User: The target is the BTB/POZ domain-containing protein At4g08455 from Arabidopsis thaliana: MRCISCREEYLPRNAGTCKECYVEAGETEEELKREIDDLKAKVAFLRLSSSLDHGTSSTSRSFTDVVLIASEDNAGSPPIPAHKSVLVSRSPVFKAMLENEMEESLSGTIKISDVSYDALRTFVYYLYTAEACLDEQMACDLLVMSEKYQVKHLKSYCERFLVTKLSPDNSLMTYAFAHQHNAKHVLDAALSQIVENMDKLTKREEYMELVEKDPRLIVEIYEAYLSKQVNTAAGGTSTSKTS

The starting binder is a nanobody: EVQLVESGGGLVQPGGSLRLSCAASGYTFSRSAMYWVRQAPGKGLEWVSEIPQDGSWTKYPDSVKGRFTISRDNAKNTLYLQMNSLRPEDTAVYYCAAANYRPYNNAKQYFDYRGQGTLVTVSS

Computed backbone of the complex, before any changes:
């Protein structure tokens, strides 16, 4: 019997896993649990400004040195106070903006267009805490912002959330969204869902819109579909008759 | 930083011509279908033209068909709108915008990227 992990022959005790690989897996699990606990302790020590939203008291001193403003077509959004050091450490785009003598560095105000107050507030909170409450709209808004400001950690977080929300009904638009914003993890997951449901999805209005607007996307879908069919057919043709 | 900057607007007499430009930066211009939209005083947004990422076709509403021509230069990250035979009803602020694809049903997310606009005034 061969171990499925190391492929060495062994006496059959653990179906497909030899004793040495079973013990090594247990030791590895304990090492990983210890590393997780150590990392959790480090995160707890390093977490910044969990009380940033609590700084509304007149006795609170936050030492903020910049404000962000959501420049919707409506000027009623409250300014979001922040620290330049946090923005710069999390985003190369804010680093370039704030370390050069640009208007934002001099004025202490960053105006961000085409974003809601809620999305901007959630984005800033994520820069401090690595946490965000997501729904599908917020995940898309934050993914767009994470690409714009080059916050790779947030982009990955939003991608994982969007993958958990994939369904046949949203797979075409999710694929197009991910393609537009270079979200490869979501792109690959959406493509797999599309290929598995190809016969239903090719009749949808969204599919016909993509054929018309972005035919390169359709070519990629069909190339993936054909690749899957070739692999299935190759497995079947290996049993061909020799008459 | 993502930016779309429109230019080329101005005052023109009826029957005249203008060419609008939109310079794009901070995102992958060649991967987006692009739009021109306009907003007349006191009116909502009206789409004016659409062009896919590779420029293989164009679309126009009947109100401008035959008079307006959209084009793009992906090497220069620039979108254009040639406007001929202008009429007073074409007076509006003109915006360029990138296509939005979203996996949810929400009508308010038309444009992740839209410029500040350029004013076109057609009057005698």
């Amino acid at each position: 019997m061969r171990c499925i992990s190391c492929r060495e022959e062994y006496l059959p005790r653990n179906a497909g896993t030899c004793k040495e690989c079973y013990v090594e897996a247990g030791e590895t699990e304990e090492e990983l649990k210890r590393e997780i606990d150590d990392l959790k302790a480090k995160v707890a020590f390093l977490r910044l400004s969990s009380s940033l939203d609590h700084g509304t008291s007149s006795t609170s001193r936050s030492f903020t040195d910049v404000v962000l403003i959501a420049s919707e077509d409506n000027a009623g959004s409250p300014p979001i106070p922040a620290h330049k050091s946090v923005l710069v450490s999390r985003s190369p785009v804010f680093k370039a903006m704030l370390e050069n003598e640009m208007e934002e560095s001099l004025s202490g105000t960053i105006k961000i267009s085409d974003v809601s107050y809620d999305a901007l507030r959630t984005f800033v909170y994520y820069l401090y805490t690595a946490e965000a409450c997501l729904d599908e709209q917020m995940a898309c808004d934050l993914l767009v912002m994470s690409e714009k400001y080059q916050v790779k950690h947030l982009k990955s977080y939003c991608e994982r959330f969007l993958v958990t929300k994939l369904s046949p009904d949203n797979s075409l638009m999710t694929y197009a969204f991910a393609h537009q914003h270079n979200a490869k993890h979501v792109l690959d997951a959406a493509l797999s869902q599309i290929v598995e449901n190809m016969d239903k999805l090719t009749k949808r209005e969204e599919y016909m819109e993509l054929v018309e607007k972005d035919p390169r996307l359709i070519v990629e879908i069909y190339e993936a579909y054909l690749s899957k069919q070739v692999n299935t057919a190759a497995g079947g043709t290996s049993t061909s008759k020799t008459s | 930083e993502v930016q779309l900057v429109e230019s080329g607007g101005g005052l023109v007499q009826p029957g005249g011509s203008l060419r609008l430009s939109c310079a794009a930066s901070g995102y992958t211009f060649s991967r987006s279908a692009m739009y021109w939209v306009r907003q007349a005083p006191g009116k909502g947004l009206e789409w004016v033209s659409e062009i896919p990422q590779d420029g293989s076709w164009t679309k126009y509403p009947d109100s401008v068909k035959g008079r307006f021509t959209i084009s793009r230069d992906n090497a220069k990250n620039t979108l254009y709108l040639q406007m001929n035979s202008l009429r007073p009803e074409d007076t509006a602020v003109y915006y360029c915008a990138a296509a939005n694809y979203r996996p949810y049903n929400n009508a308010k997310q038309y444009f992740d990227y839209r410029g500040q606009g350029t004013l076109v005034t057609v009057s005698s």

How does it sit on the target?

Advisor: It has no reliably predicted position. All structures and binding outcomes here come from computation, not measurement. Residues are numbered sequentially along each chain, without an antibody scheme, and each trial is compared with the baseline, the best design so far.

User: True or false: S32T+W57H+K59H+P103M binds less tightly than the start.

Advisor: True, it is predicted to bind less tightly. These substitutions span all three CDR loops, but neither design settles into place, so contacts cannot explain the decline.

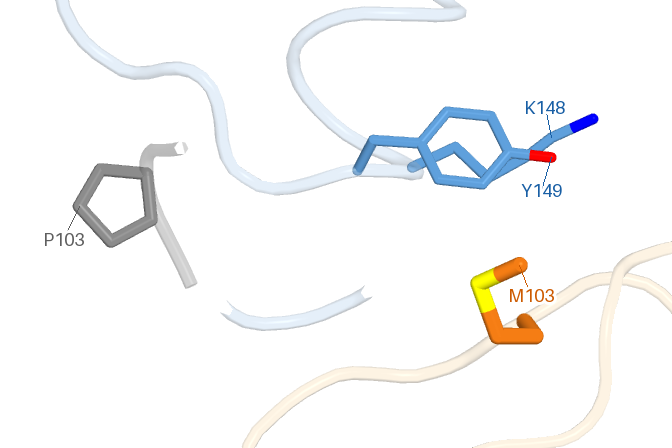
P103M with target Lys148 and Tyr149, showing the old side chain in gray, the new in orange and target residues in blue. The close-ups each come from a single predicted structure, whose polar contacts are dashed; a bond that most other predictions lack is treated as absent in the text.

User: If we swap in Q53N+N100S+Y101L+K108S, does the binder hold on any differently?

Advisor: Yes, its predicted hold weakens. With CDR2 and CDR3 altered, its placement stays uncertain, and no single substitution can be blamed.

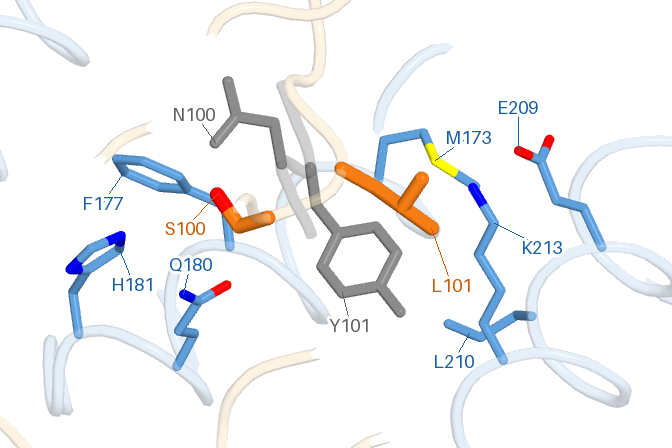
Y101L and N100S with target Met173, Phe177, Gln180 and His181.

User: Assess whether Q53Y+A99H+D112V damages binding.

Advisor: It does; predicted binding suffers. The binder gains two rings and loses a negative charge, still without a dependable interface to interpret. The start remains the baseline.

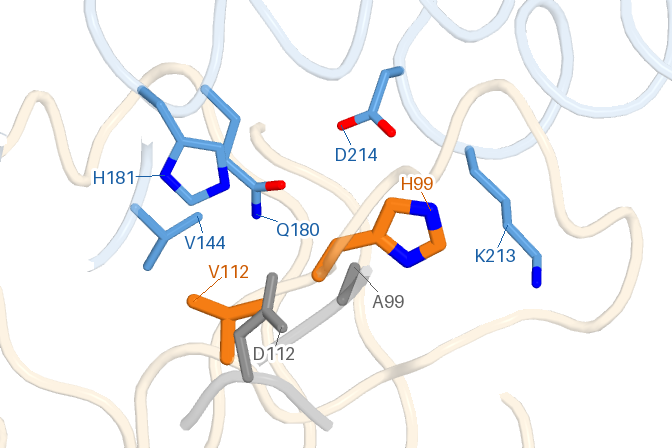
D112V and A99H with target Val144, Gln180 and His181.

User: Would R31K+S32H+P52S+W57Y bind more weakly or more strongly?

Advisor: More strongly, by prediction, and it becomes the baseline. The binder now takes a definite position. In CDR1, its Lys31 hydrogen-bonds to target Asn182 and the backbone of target His179, while its His32 and the Lys31 backbone bond to target Gln180. In CDR2, Ser52 rests against target Lys213, and Tyr57 against target Glu212 and Lys213.

CDR1 seems to match a polar patch, and removing proline may free the CDR2 backbone, but the four substitutions share the credit.

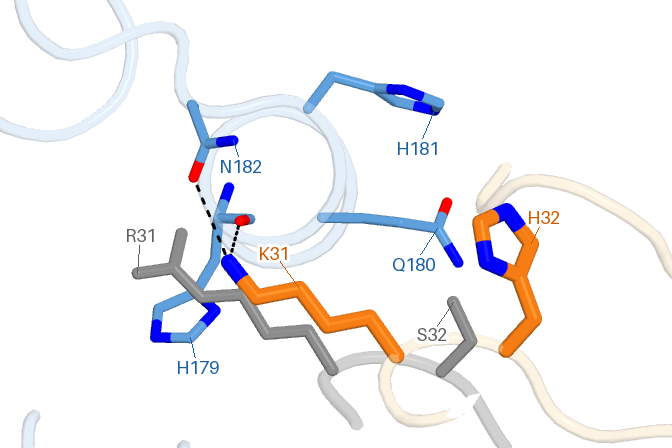
R31K and S32H with target His179, Gln180, His181 and Asn182.

User: True or false: K31R+H32S+S52P+Y110W binds less tightly than this baseline.

Advisor: True, far less tightly in the prediction. Three positions revert, and the defined interface disappears, including CDR1's bonds around target Gln180. Binder Tyr110 has no consistent contact beforehand, which casts suspicion on the reversions without clearing the bulkier tryptophan.

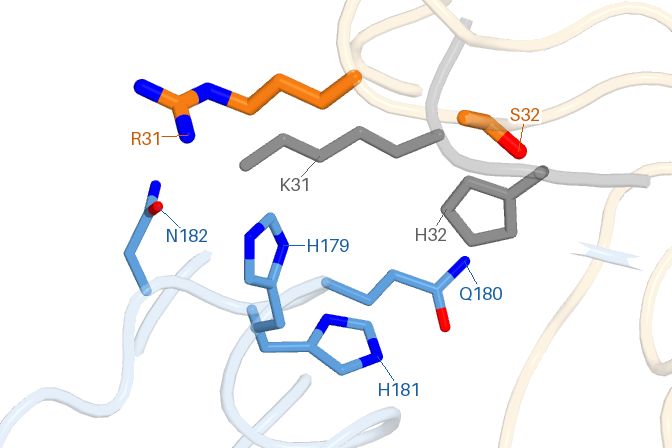
K31R and H32S with target His179, Gln180, His181 and Asn182.

User: Does swapping in S52P+R102K change the binder's hold?

Advisor: Yes, it is predicted to lose much of its hold. In the baseline, binder Ser52 meets target Lys213, while binder Arg102 only grazes target Gln137, Asp141 and Met173. The variant cannot be placed reliably. Since lysine keeps the positive charge, proline's backbone restriction is a plausible cause, though it is not isolated.

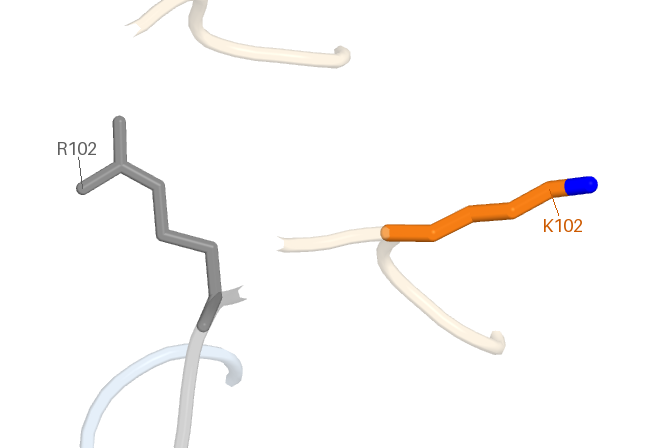
The binder's R102K substitution in close-up.

User: Assess whether P103S alone damages binding.

Advisor: It does; computed binding suffers badly. Binder Pro103 nestles against target Cys140, Met173, Thr174 and Phe177, a largely nonpolar helical surface. With serine, no clear binding arrangement remains. Proline probably supplies both a hydrophobic ring and a stiffened CDR3, and a small polar residue offers neither.

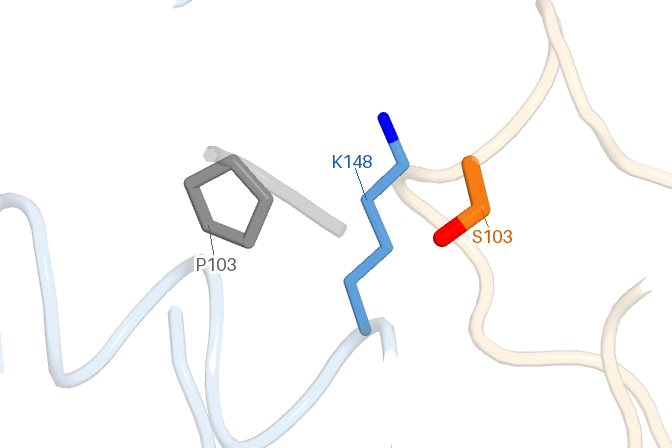
P103S with target Lys148.

User: Would S52P+Y101F bind more weakly or more strongly?

Advisor: Much more weakly, the prediction suggests. Binder Tyr101 lies against target Met173, Ala176, Phe177, Gln180 and Leu210, and hydrogen-bonds to target Asp214. Phenylalanine keeps the ring but lacks the hydroxyl, and the variant has no settled position. Because S52P comes along, the hydroxyl's worth remains unclear.

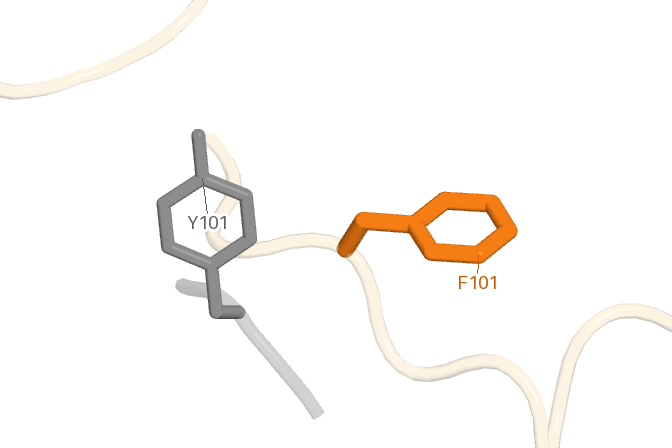
The binder's Y101F substitution in close-up.

User: True or false: A99G binds less tightly than the baseline.

Advisor: False; it is predicted to bind more tightly and is carried forward. Binder Ala99 only brushes target Gln180, whereas Gly99 makes a backbone hydrogen bond to it. Glycine's flexibility may let CDR3 seat better.

Elsewhere, binder Arg102 gains packing against target Cys140 and Phe177, and binder Asp112 against target Val144. Binder Tyr104 and Tyr113 lose their packing against target Leu162 and Asp114, respectively.

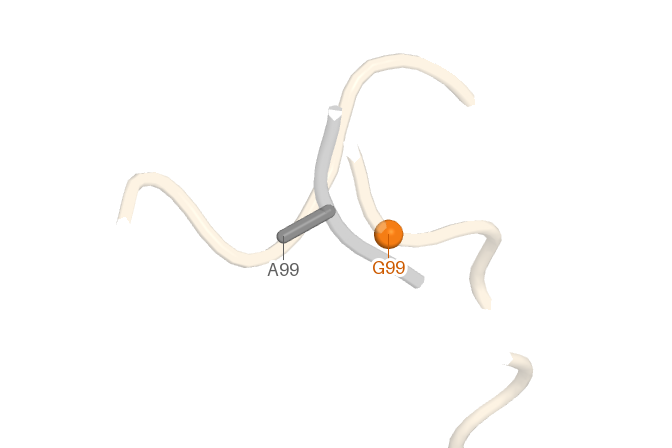
The binder's A99G substitution in close-up.

User: With Y101N+Y104K swapped in, does the binder hold on differently?

Advisor: Yes, its modelled hold drops sharply. The baseline's Tyr101 covers the patch around target Phe177, and its Tyr104 leans on target Glu136. Without those rings, placement becomes uncertain. Asparagine is probably too small and polar for that patch, though the lysine may also contribute.

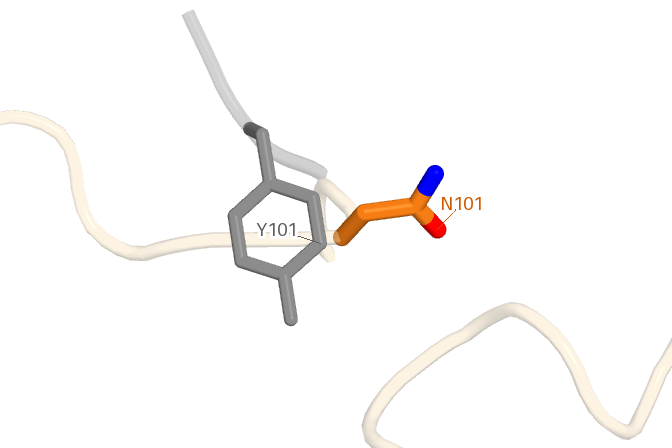
The binder's Y101N substitution in close-up.

User: Assess whether N100S+Y104F damages binding.

Advisor: It doesn't; predicted binding improves greatly, making this the baseline. Where binder Tyr104 meets only target Glu136, Phe104 also reaches target Cys140, Leu162 and Lys165. Shedding the hydroxyl may let the ring settle among the nonpolar parts of those side chains.

Binder Ser100 gives up Asn100's packing against target Phe177 and hydrogen bond to target His181, keeping only light contact. Binder Glu1, Tyr110 and Arg114 gain contacts too. Either substitution, or both, could drive the improvement.

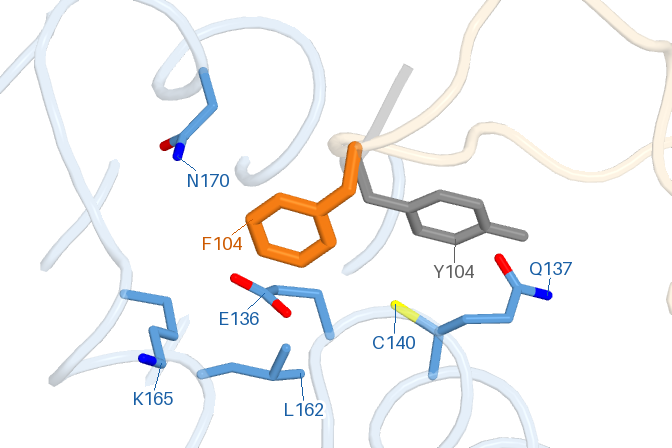
Y104F with target Glu136, Cys140, Leu162 and Lys165.

User: Would Y101V+F104Y+D112Y bind more weakly or more strongly?

Advisor: Far more weakly, as modelled, with no trustworthy placement. Valine removes the binder's broad Tyr101 ring, position 104 regains its hydroxyl, and a bulky ring replaces binder Asp112, which touches target Val144 and hydrogen-bonds to target His181. Any of these could spoil the fit.

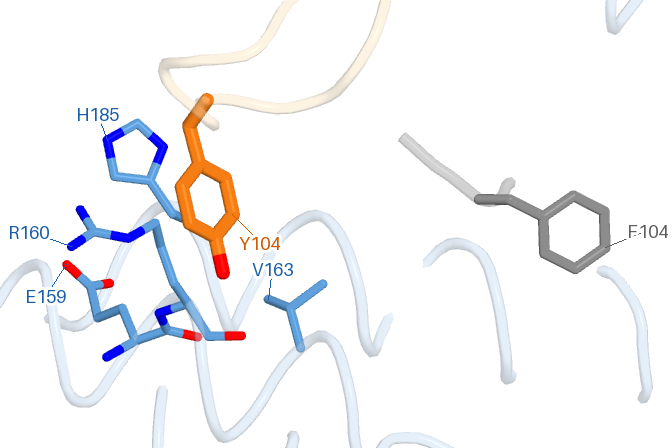
F104Y with target Glu159, Arg160, Val163 and His185.

User: True or false: H32Q+Y113H binds less tightly than the baseline.

Advisor: True; expected binding is much weaker. Binder Gln32 still lies against target Gln180, as histidine does. Binder Tyr113 skims target Asp114, Val144, Glu147 and His181, while His113 skims only the first. Elsewhere, binder Arg114 gains a salt bridge to target Glu72, but packing is lost against target Val93, Met173 and His179. These modest shifts do not fully explain so large a drop.

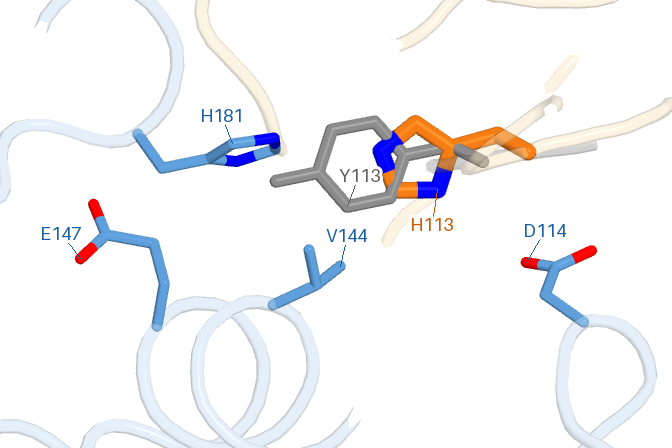
Y113H with target Asp114, Val144, Glu147 and His181.

User: If we swap in K31A+Y101L+F104S, does the hold change?

Advisor: Yes, the predicted hold is far poorer. Binder Ala31 keeps its contacts with target Gln180 but loses the bonds to target His179 and Asn182. Binder Leu101 retains target Ala176 and Gln180 while giving up Met173, Phe177, Leu210 and Asp214, and binder Ser104 finds no lasting partner. The smaller side chains apparently cover too little surface, despite new hydrogen bonds from binder Thr28 and Ser30.

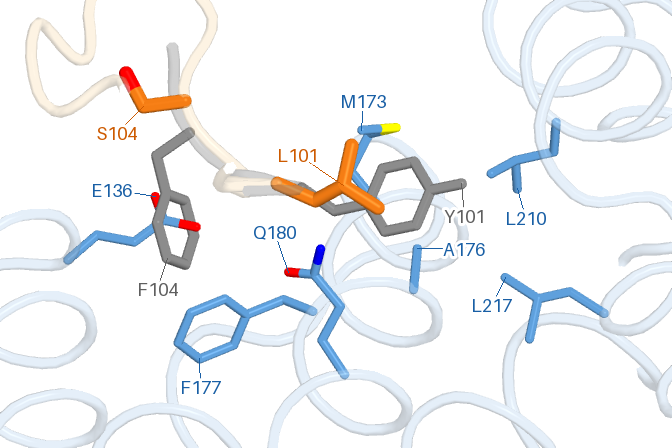
Y101L and F104S with target Glu136, Met173, Ala176, Phe177, Gln180 and Leu210.

User: Which design ranks best overall?

Advisor: The one carrying R31K+S32H+P52S+W57Y+A99G+N100S+Y104F, which has a confidently modelled interface and far better predicted binding than the start: EVQLVESGGGLVQPGGSLRLSCAASGYTFSKHAMYWVRQAPGKGLEWVSEISQDGSYTKYPDSVKGRFTISRDNAKNTLYLQMNSLRPEDTAVYYCAAGSYRPFNNAKQYFDYRGQGTLVTVSS

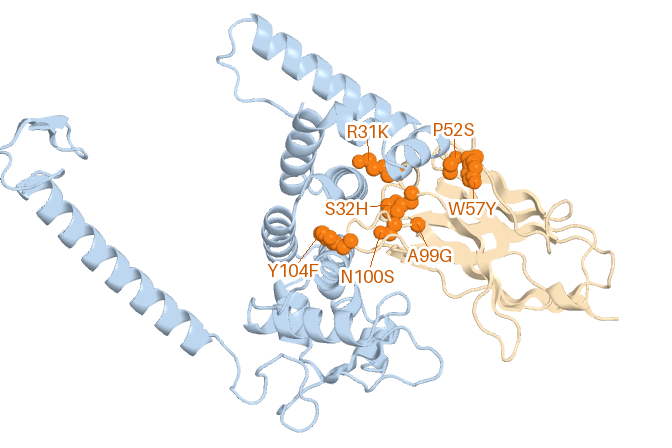
The whole final complex, with the target pale blue, the binder pale orange and side chains that differ from the start as orange spheres.

User: What does this target want from a binder?

Advisor: The predictions favor a CDR3 that lays rings against the target's helices: Tyr101 spanning target Phe177 and Leu210 while bonding to target Asp214, Pro103 against target Cys140 and Met173, and Phe104 reaching target Leu162. Flexible Gly99 helps, and small Ser100 fits alongside.

Around that core, they favor polar partners: binder Lys31 and His32 at target Gln180, binder Asp112 at target His181, and salt bridges from binder Arg102 and Glu50 to target Asp141 and Lys213. Binder Ser52 and Tyr57 also rest against that lysine.

They disfavor serine at binder position 103. On evidence from combined substitutions only, they also argue against proline at 52, nonaromatic residues at 101 or 104, and H32Q+Y113H.